# Designing a nanobody against human GVINP1

The target sequence, from human interferon-induced very large GTPase 1 (GVINP1): DKRLFVLSILGLQSSGKSTVLNALFGLQFTVSAGKCTQGAYMQLLKVEETFTEELGFDFVLAVDTEGLRAPEHSNKSKDRDNELVTFVIGLANLTLINIFGENPSEMQDILQIVVQAFLRMKQVKIFPSCLFVHQNVGEATATDQTMDGRRRLEQKLDEMAAIAAEQEQCLDVTCFSDVIRFDVNTHVYYFAHLWDGNPPMAPPNPRYSHNVQQLKSRILMTATQESRGNIMKISDVKSRVQ

The starting design, a 121-residue nanobody: QVQLQESGGGLVQPGSSLRLSCAASGFTFDYYGMHWVRQAPGKGPEWVSSISKSGGYTRYATSVKGRFSISRDNPSKTLYLQMNSLRPEDSAVYYCAAGFVYDSSGHPDYRGQGTQVTVSS

Structure prediction before any mutation:
């Protein structure tokens, strides 16, 4: 029976999510493995045989989701998004939260849904890992720019955690770090624009490639740590998704 | 910037030995499994050997098993391929590659520019 590391990605814009998955794995992410639930889409990636004993897993299950709808549309649409996010976060060993561009409304929509889902996981004593990926921002070459962005994200996450804690009546939660293990300095990755200039005349942006390498390294580190106690077998995952 | 630079290729006679090196930079070398892949003119790429991130696990293509030995030195960020008892069919450009997910099409995360090995009398 084969061991499975489950990696999922969530976000409001599916094209940005696919770009991250393609950049991380070097694959045209084609959905051929079949759909296990409404709105979730899965693909198996085989780990090269030489590495499986050291990594502690044999496959990576990449889980992509349909774009989440903005919560201002309806309560019924929000309930469906919350159910999908809760399922995906509960299934995954590591969830990437994809935020595309600098649209404040999109950021707030994503954070609201995600924070509530992680709070619900905490209540049932499930503690998945989480990383934030903020794509298509301006050049992140100056430390002050990234530090200001990190500070703003942390403040927003803490605000959302406090709101969610009041709604769920969780007295022990006052900030996002009370909800999950999180450090804004190590759990947030910023990606520059894919192209340095206007396609097709522009070359690929070298800072985007560097950001991808940094994220790949963190995913691998997280997967290795998870293999020490939290890795499921394929049969167990099939059971849970059916 | 990720860079993989192969060296140590050359023209040798059958039965000779060569040692290839691959200097790596721009990524966390210790986190990646490494590979050697070769490509002869007019043919597709052929996997030669792989080594795990710690160096504790290795694997070889049937055609080179017993003759080639892969190793790595993580402090110096260098990958090696010791090639003994070389044959004319080993003639190819040898590429160093990095990645842990490796499909049948041979697309690793990173690959170098290659070093030419030619075995002929």
């Amino acid at each position: 029976d084969k061991r499975l590391f489950v990696l999922s990605i969530l976000g409001l814009q599916s094209s940005g999510k696919s770009t991250v998955l393609n950049a991380l794995f070097g694959l045209q992410f084609t959905v051929s493995a079949g759909k296990c639930t409404q709105g979730a889409y899965m693909q198996l990636l085989k780990v090269e045989e030489t590495f499986t004993e050291e990594l502690g897993f044999d496959f990576v299950l990449a889980v992509d989701t349909e774009g989440l709808r903005a919560p201002e549309h309806s309560n019924k649409s929000k309930d469906r998004d919350n159910e999908l996010v809760t399922f995906v976060i509960g299934l995954a060993n590591l969830t990437l939260i994809n935020i595309f561009g600098e649209n404040p409304s999109e950021m707030q929509d994503i954070l609201q849904i995600v924070v509530q889902a992680f709070l619900r996981m905490k209540q049932v004593k499930i503690f998945p890992s989480c990383l934030f990926v903020h794509q298509n921002v301006g050049e992140a070459t100056a430390t002050d720019q990234t530090m200001d962005g990190r500070r703003r994200l942390e403040q927003k996450l803490d605000e959302m955690a406090a709101i969610a804690a009041e709604q769920e009546q969780c007295l022990d939660v006052t900030c996002f770090s009370d909800v999950i293990r999180f450090d804004v300095n190590t759990h947030v990755y910023y990606f520059a624009h894919l192209w340095d200039g206007n396609p097709p005349m522009a070359p690929p942006n070298p800072r985007y490639s560097h950001n991808v390498q940094q994220l790949k390294s963190r995913i691998l580190m997280t997967a290795t740590q998870e293999s020490r106690g939290n890795i499921m077998k394929i049969s167990d995952v099939k059971s849970r998704v059916q | 910037q990720v860079q993989l630079q192969e060296s140590g290729g050359g023209l040798v006679q059958p039965g000779s030995s060569l040692r290839l090196s691959c200097a790596a930079s721009g990524f966390t070398f210790d986190y990646y499994g490494m590979h050697w892949v070769r490509q002869a003119p007019g043919k597709g790429p052929e996997w030669v050997s792989s080594i795990s991130k710690s160096g504790g696990y290795t694997r070889y293509a049937t055609s080179v098993k017993g003759r080639f030995s892969i190793s790595r030195d993580n402090p110096s960020k260098t990958l090696y391929l010791q090639m003994n008892s070389l044959r004319p069919e080993d003639s190819a450009v040898y590429y160093c590659a990095a990645g842990f997910v490796y499909d049948s099409s041979g697309h690793p995360d990173y690959r170098g520019q290659g070093t030419q090995v030619t075995v002929s009398s």

Residues are numbered sequentially along each chain, not by an antibody convention. All structures and binding outcomes here are computed predictions, not measurements.

The site combines acidic target residues, including Glu48 and Glu54, with a hydrophobic patch formed by strand residues Val47 and Val60 and helix residues Phe51, Leu55 and Leu220. Binder Phe100, in CDR3, rests on that patch. In CDR2, binder Ser52, Lys53 and Ser54 hydrogen-bond to target Glu54, while binder Arg59 forms a salt bridge with target Glu48. All substitutions are in the binder, and each candidate is compared with the working design, the best one so far.

1. The first candidate carries Arg59Lys/Val101Leu/His107Ser and is predicted to bind far more weakly than the starting design, which is retained. Originally, Arg59 engages target Glu48, Glu49 and Thr50, while in CDR3 Val101 grazes target Lys46 and His107 has no stable partner. No reliable pose emerges. Lysine keeps arginine's charge but may be unable to reproduce its hydrogen bonding.

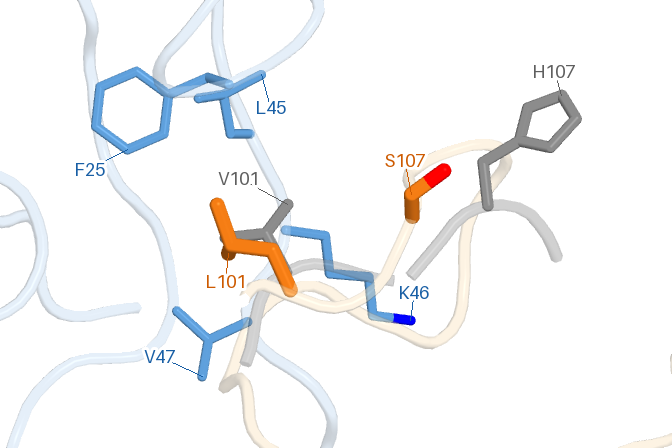
Val101Leu and His107Ser near target Phe25, Leu45, Lys46 and Val47, with old side chains gray, new ones orange and target residues blue. Here and below, any dashes link polar atoms that lie close in one sampled model; the text follows the consensus of the predictions, so the two can differ.

2. For Tyr31Glu/Gly33Phe/Ser52Thr, predicted affinity falls steeply. In the working design, CDR1 Tyr31 lies against target Ser217 and Met221, Gly33 just reaches target Phe51, and Ser52 bonds to target Glu54. The candidate cannot be placed with confidence; lost aromatic packing or crowding at positions 33 and 52 could be responsible.

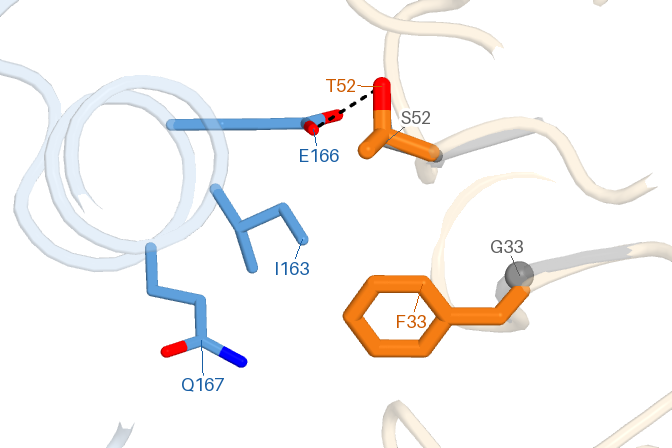
Ser52Thr and Gly33Phe with target Ile163, Glu166 and Gln167.

3. Phe100Ile/Val101Leu/His107Ser appears to improve modelled binding, and this becomes the working design. Ile100 keeps the backbone hydrogen bond to target Glu48 and stays on the hydrophobic patch, trading target Val47 and Val60 for Phe57. The longer Leu101 reaches target Leu45, while Ser107 has no steady partner. The last two substitutions also occur in candidate 1, suggesting that Arg59Lys is harmful there or that they need Ile100.

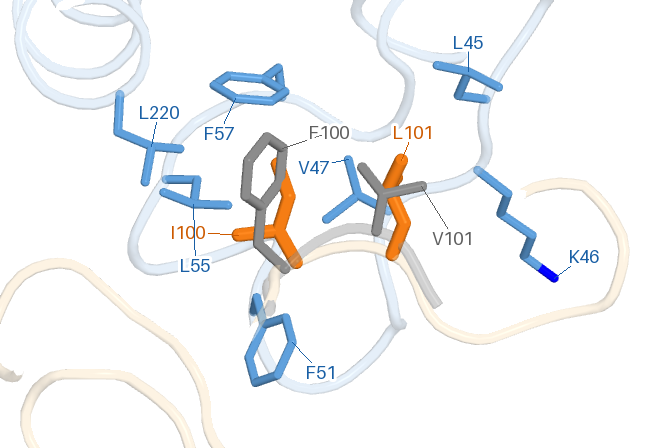
Phe100Ile and Val101Leu with target Leu45, Phe51, Leu55, Phe57 and Leu220.

4. The candidate with Thr28His/Ile51Asn/Gly56Lys/Tyr57His/Asp109Thr is predicted to bind more weakly than the working design. Its pose changes: in CDR2, Tyr57's packing against target Glu53 and Glu54 disappears, and Asn51 makes a backbone hydrogen bond to target Thr174, outside the original site. No single substitution can be blamed.

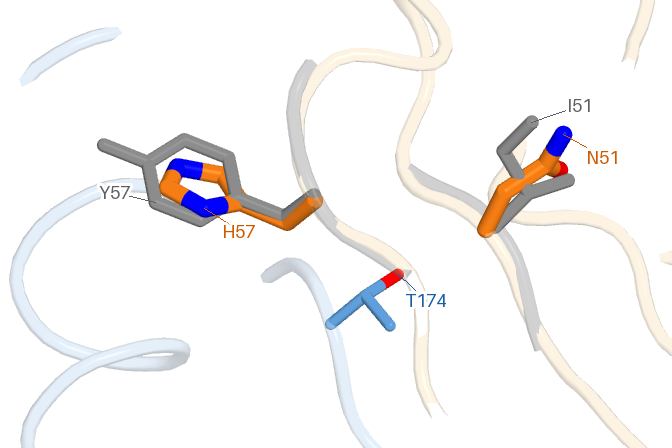
Tyr57His and Ile51Asn with target Thr174.

5. With Thr28Asn/Ser52His/Leu101Asp/Ser105Tyr, computed affinity drops sharply, and the binding geometry is uncertain. A bulky histidine replaces the serine bonded to target Glu54, and a charged aspartate replaces the leucine resting on hydrophobic target Leu45. Either is a plausible mismatch.

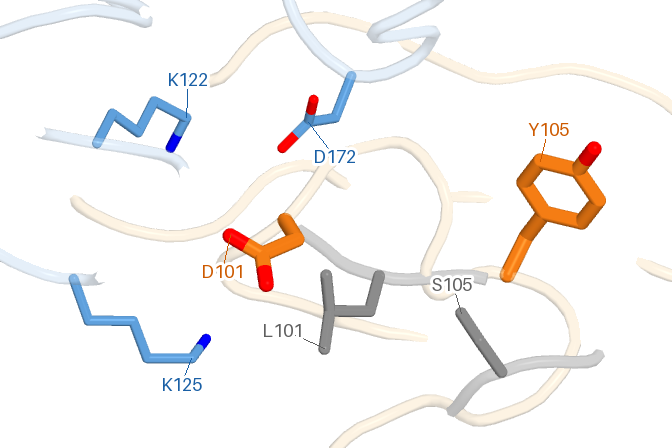
Leu101Asp and Ser105Tyr with target Lys122, Lys125 and Asp172.

6. Thr28Glu/Asp30Ser/Leu101Phe/Tyr102Thr/Ser107His is predicted to improve binding, and all five are carried forward. Where Leu101 packs only against target Leu45, Phe101 spans target Phe25, Leu45, Lys46, Val47 and Val60. Tyr102 merely brushes target Glu48, whereas Thr102 packs against it and forms a backbone hydrogen bond with target Lys46. Positions 28, 30 and 107 make little or no contact, so the gain probably comes from this closer fit along the target strand, although neither substitution is isolated.

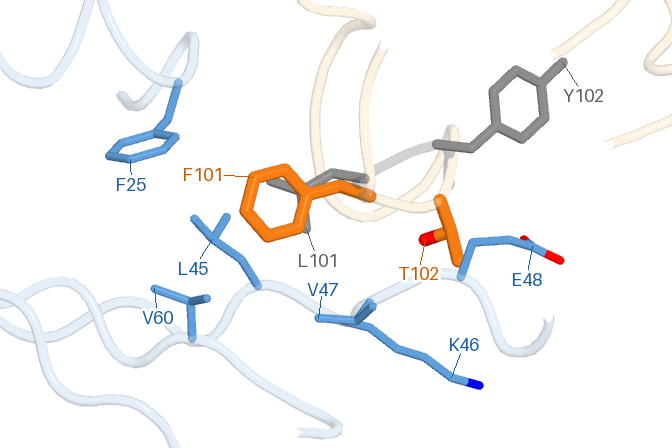
Leu101Phe and Tyr102Thr with target Phe25, Leu45, Lys46, Val47, Glu48 and Val60.

7. The candidate with Glu28Tyr/Ile100Met/Ser104Glu is expected to bind about as strongly as the working design, which stays unchanged. Met100 retains the backbone bond to target Glu48 and most of the hydrophobic packing, losing target Phe51. In CDR1, Tyr28 settles against target Ser217, while CDR3 Glu104 finds no lasting partner. Position 100 seems to tolerate different hydrophobic shapes.

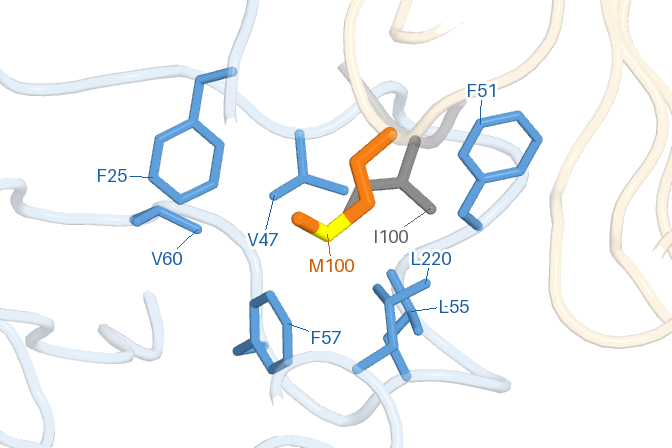
Ile100Met with target Phe51, Leu55, Phe57 and Leu220.

8. For Ser54Arg/Arg59Tyr/Ser105Tyr, predicted affinity declines greatly, with no dependable pose. The substitutions remove the Ser54 hydroxyl that bonds to target Glu54 and the Arg59 charge that pairs with target Glu48. These losses are likelier causes than the change at Ser105, which has no steady contact.

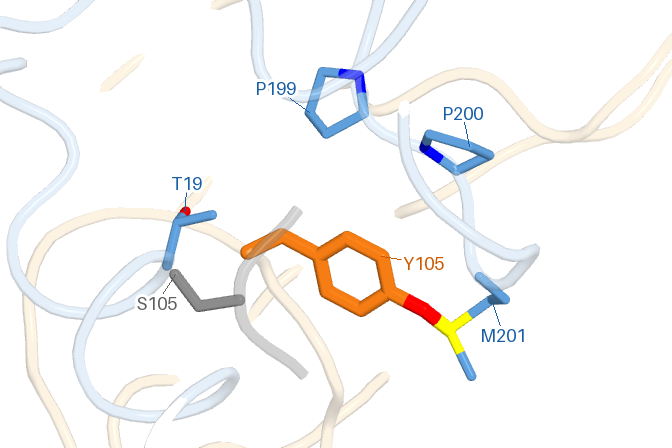
Ser105Tyr with target Thr19, Pro199, Pro200 and Met201.

9. Lys53Tyr/Phe101Trp/Tyr110His appears to impair modelled binding severely. All three original residues provide packing: Lys53 against target Glu54 and Leu55, Phe101 around target Leu45, and CDR3 Tyr110 against target Gln213. Tryptophan may be too large at position 101, but without a credible pose the cause remains open.

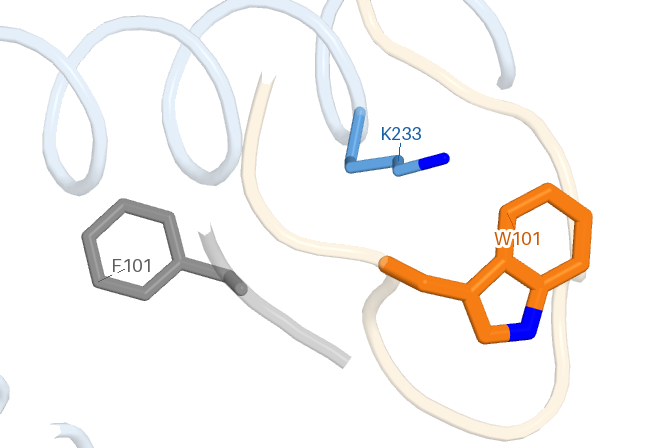
Phe101Trp with target Lys233.

10. The candidate with Ala98Arg/Ser104Glu/His107Arg is predicted to bind far more weakly. None of these CDR3 positions steadily touches the target in the working design, and the new complex is unresolved, so contacts do not explain the loss.

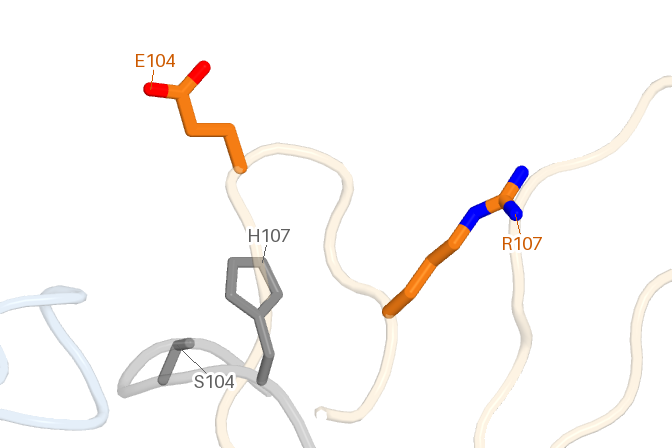
His107Arg and Ser104Glu, shown on the binder alone.

11. With Ala98Ile/Ser104Glu/His107Arg, computed affinity is again far below that of the working design, and no trustworthy pose appears. A hydrophobic residue at position 98 fares like the charged one, so arginine's charge there is unlikely to be the whole problem.

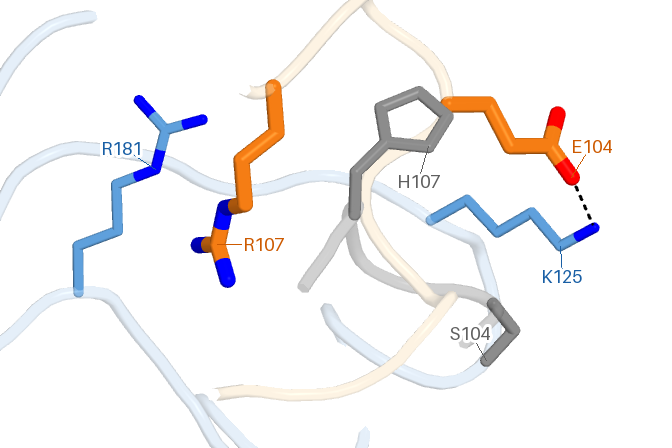
His107Arg and Ser104Glu with target Lys125 and Arg181.

12. Ala98Arg/Ser104Glu/His107Arg/Pro108Phe is predicted to strengthen binding and becomes the working design. Arg98 gains a hydrogen bond to target Gln213, despite the nearby positive charge of target Lys216, and Arg107 skims target Phe25, Leu27 and Leu45. Binder Tyr32 now bonds to target Ser217 and binder Arg59 adds a salt bridge to target Glu49, though Ile100 loses its packing against target Phe51 and Leu55. Only Pro108Phe separates this from candidate 10, so it accounts for the reversal in this background. Phe108 has no steady target contact; removing proline's backbone constraint may instead let CDR3 accommodate the other substitutions.

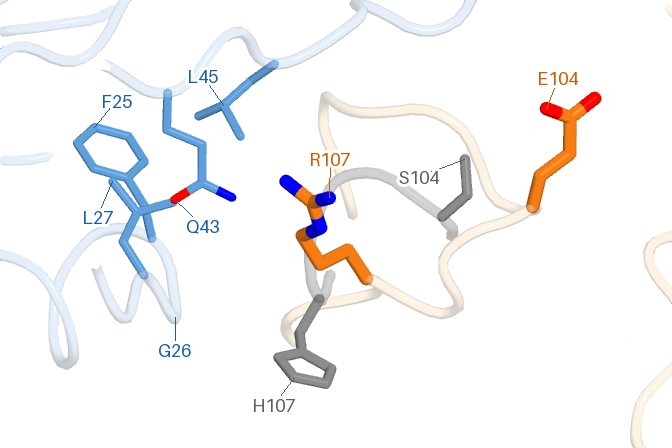
His107Arg and Ser104Glu with target Phe25, Gly26, Leu27, Gln43 and Leu45.

13. The candidate with Gly33Phe/Gly56Asn is expected to bind far more weakly and has no convincing pose. The two glycines lightly touch target Phe51 and Glu54, respectively. Gly33Phe also accompanies the loss in candidate 2, which suggests too little room for a ring, though it is never tested alone.

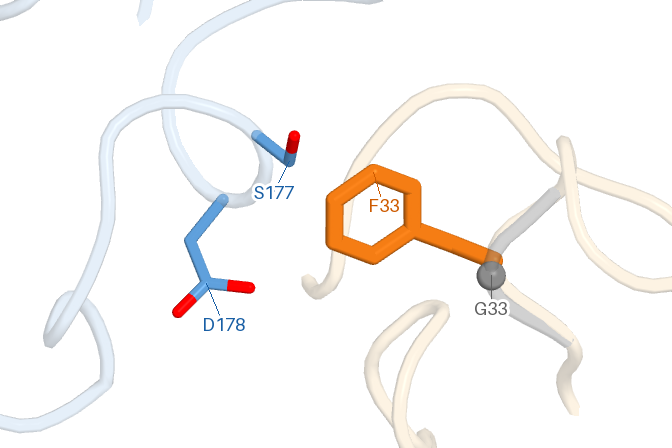
Gly33Phe with target Ser177 and Asp178.

14. For Arg59Asn/Phe101Tyr, predicted affinity falls heavily and the placement is unreliable. Short, neutral asparagine cannot keep the salt bridges to target Glu48 and Glu49, and tyrosine adds a hydroxyl to a ring in largely hydrophobic surroundings. Either could explain the decline.

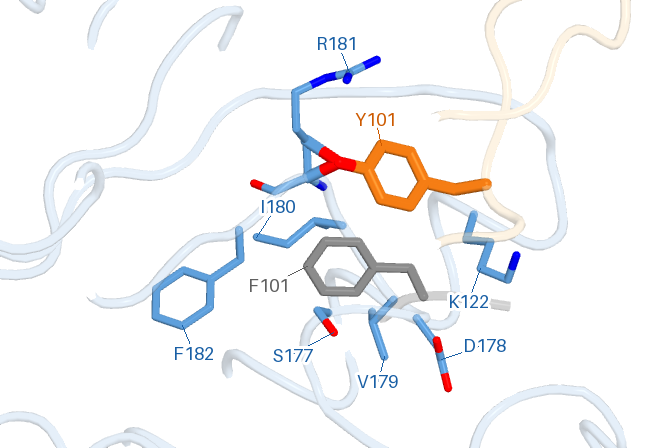
Phe101Tyr with target Lys122 and Ser177 through Phe182.

Candidate 12 is the best overall. It is predicted to bind far more strongly than the starting design, with moderate confidence in its modelled interface.

Its sequence: QVQLQESGGGLVQPGSSLRLSCAASGFEFSYYGMHWVRQAPGKGPEWVSSISKSGGYTRYATSVKGRFSISRDNPSKTLYLQMNSLRPEDSAVYYCARGIFTDESGRFDYRGQGTQVTVSS

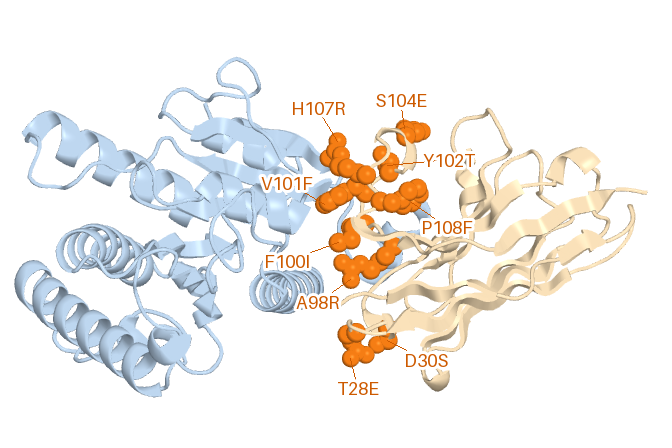
The final complex, with the target pale blue, the binder pale orange and side chains that differ from the start as orange spheres.

The predictions favor a CDR3 that combines hydrophobic packing with backbone hydrogen bonds to target Lys46 and Glu48: isoleucine or methionine at binder position 100, phenylalanine at 101 and threonine at 102. Binder Arg98 and Tyr110 bond to target Gln213, and binder Asp109 pairs with target Lys216. The Arg98, Glu104 and Arg107 combination is favored with Phe108 but not with Pro108.

Against the target's acidic residues, the predictions favor keeping small hydrogen-bond donors at binder positions 52 and 54, along with Lys53, Tyr57 and the long, positive Arg59. Binder Tyr31 and Tyr32 cover the helix around target Ser217. They disfavor bulk at binder positions 33, 52 and 54, replacement of Arg59, and a charged, more polar or larger residue in place of Phe101, although each of these cautions rests on substitutions made in combination.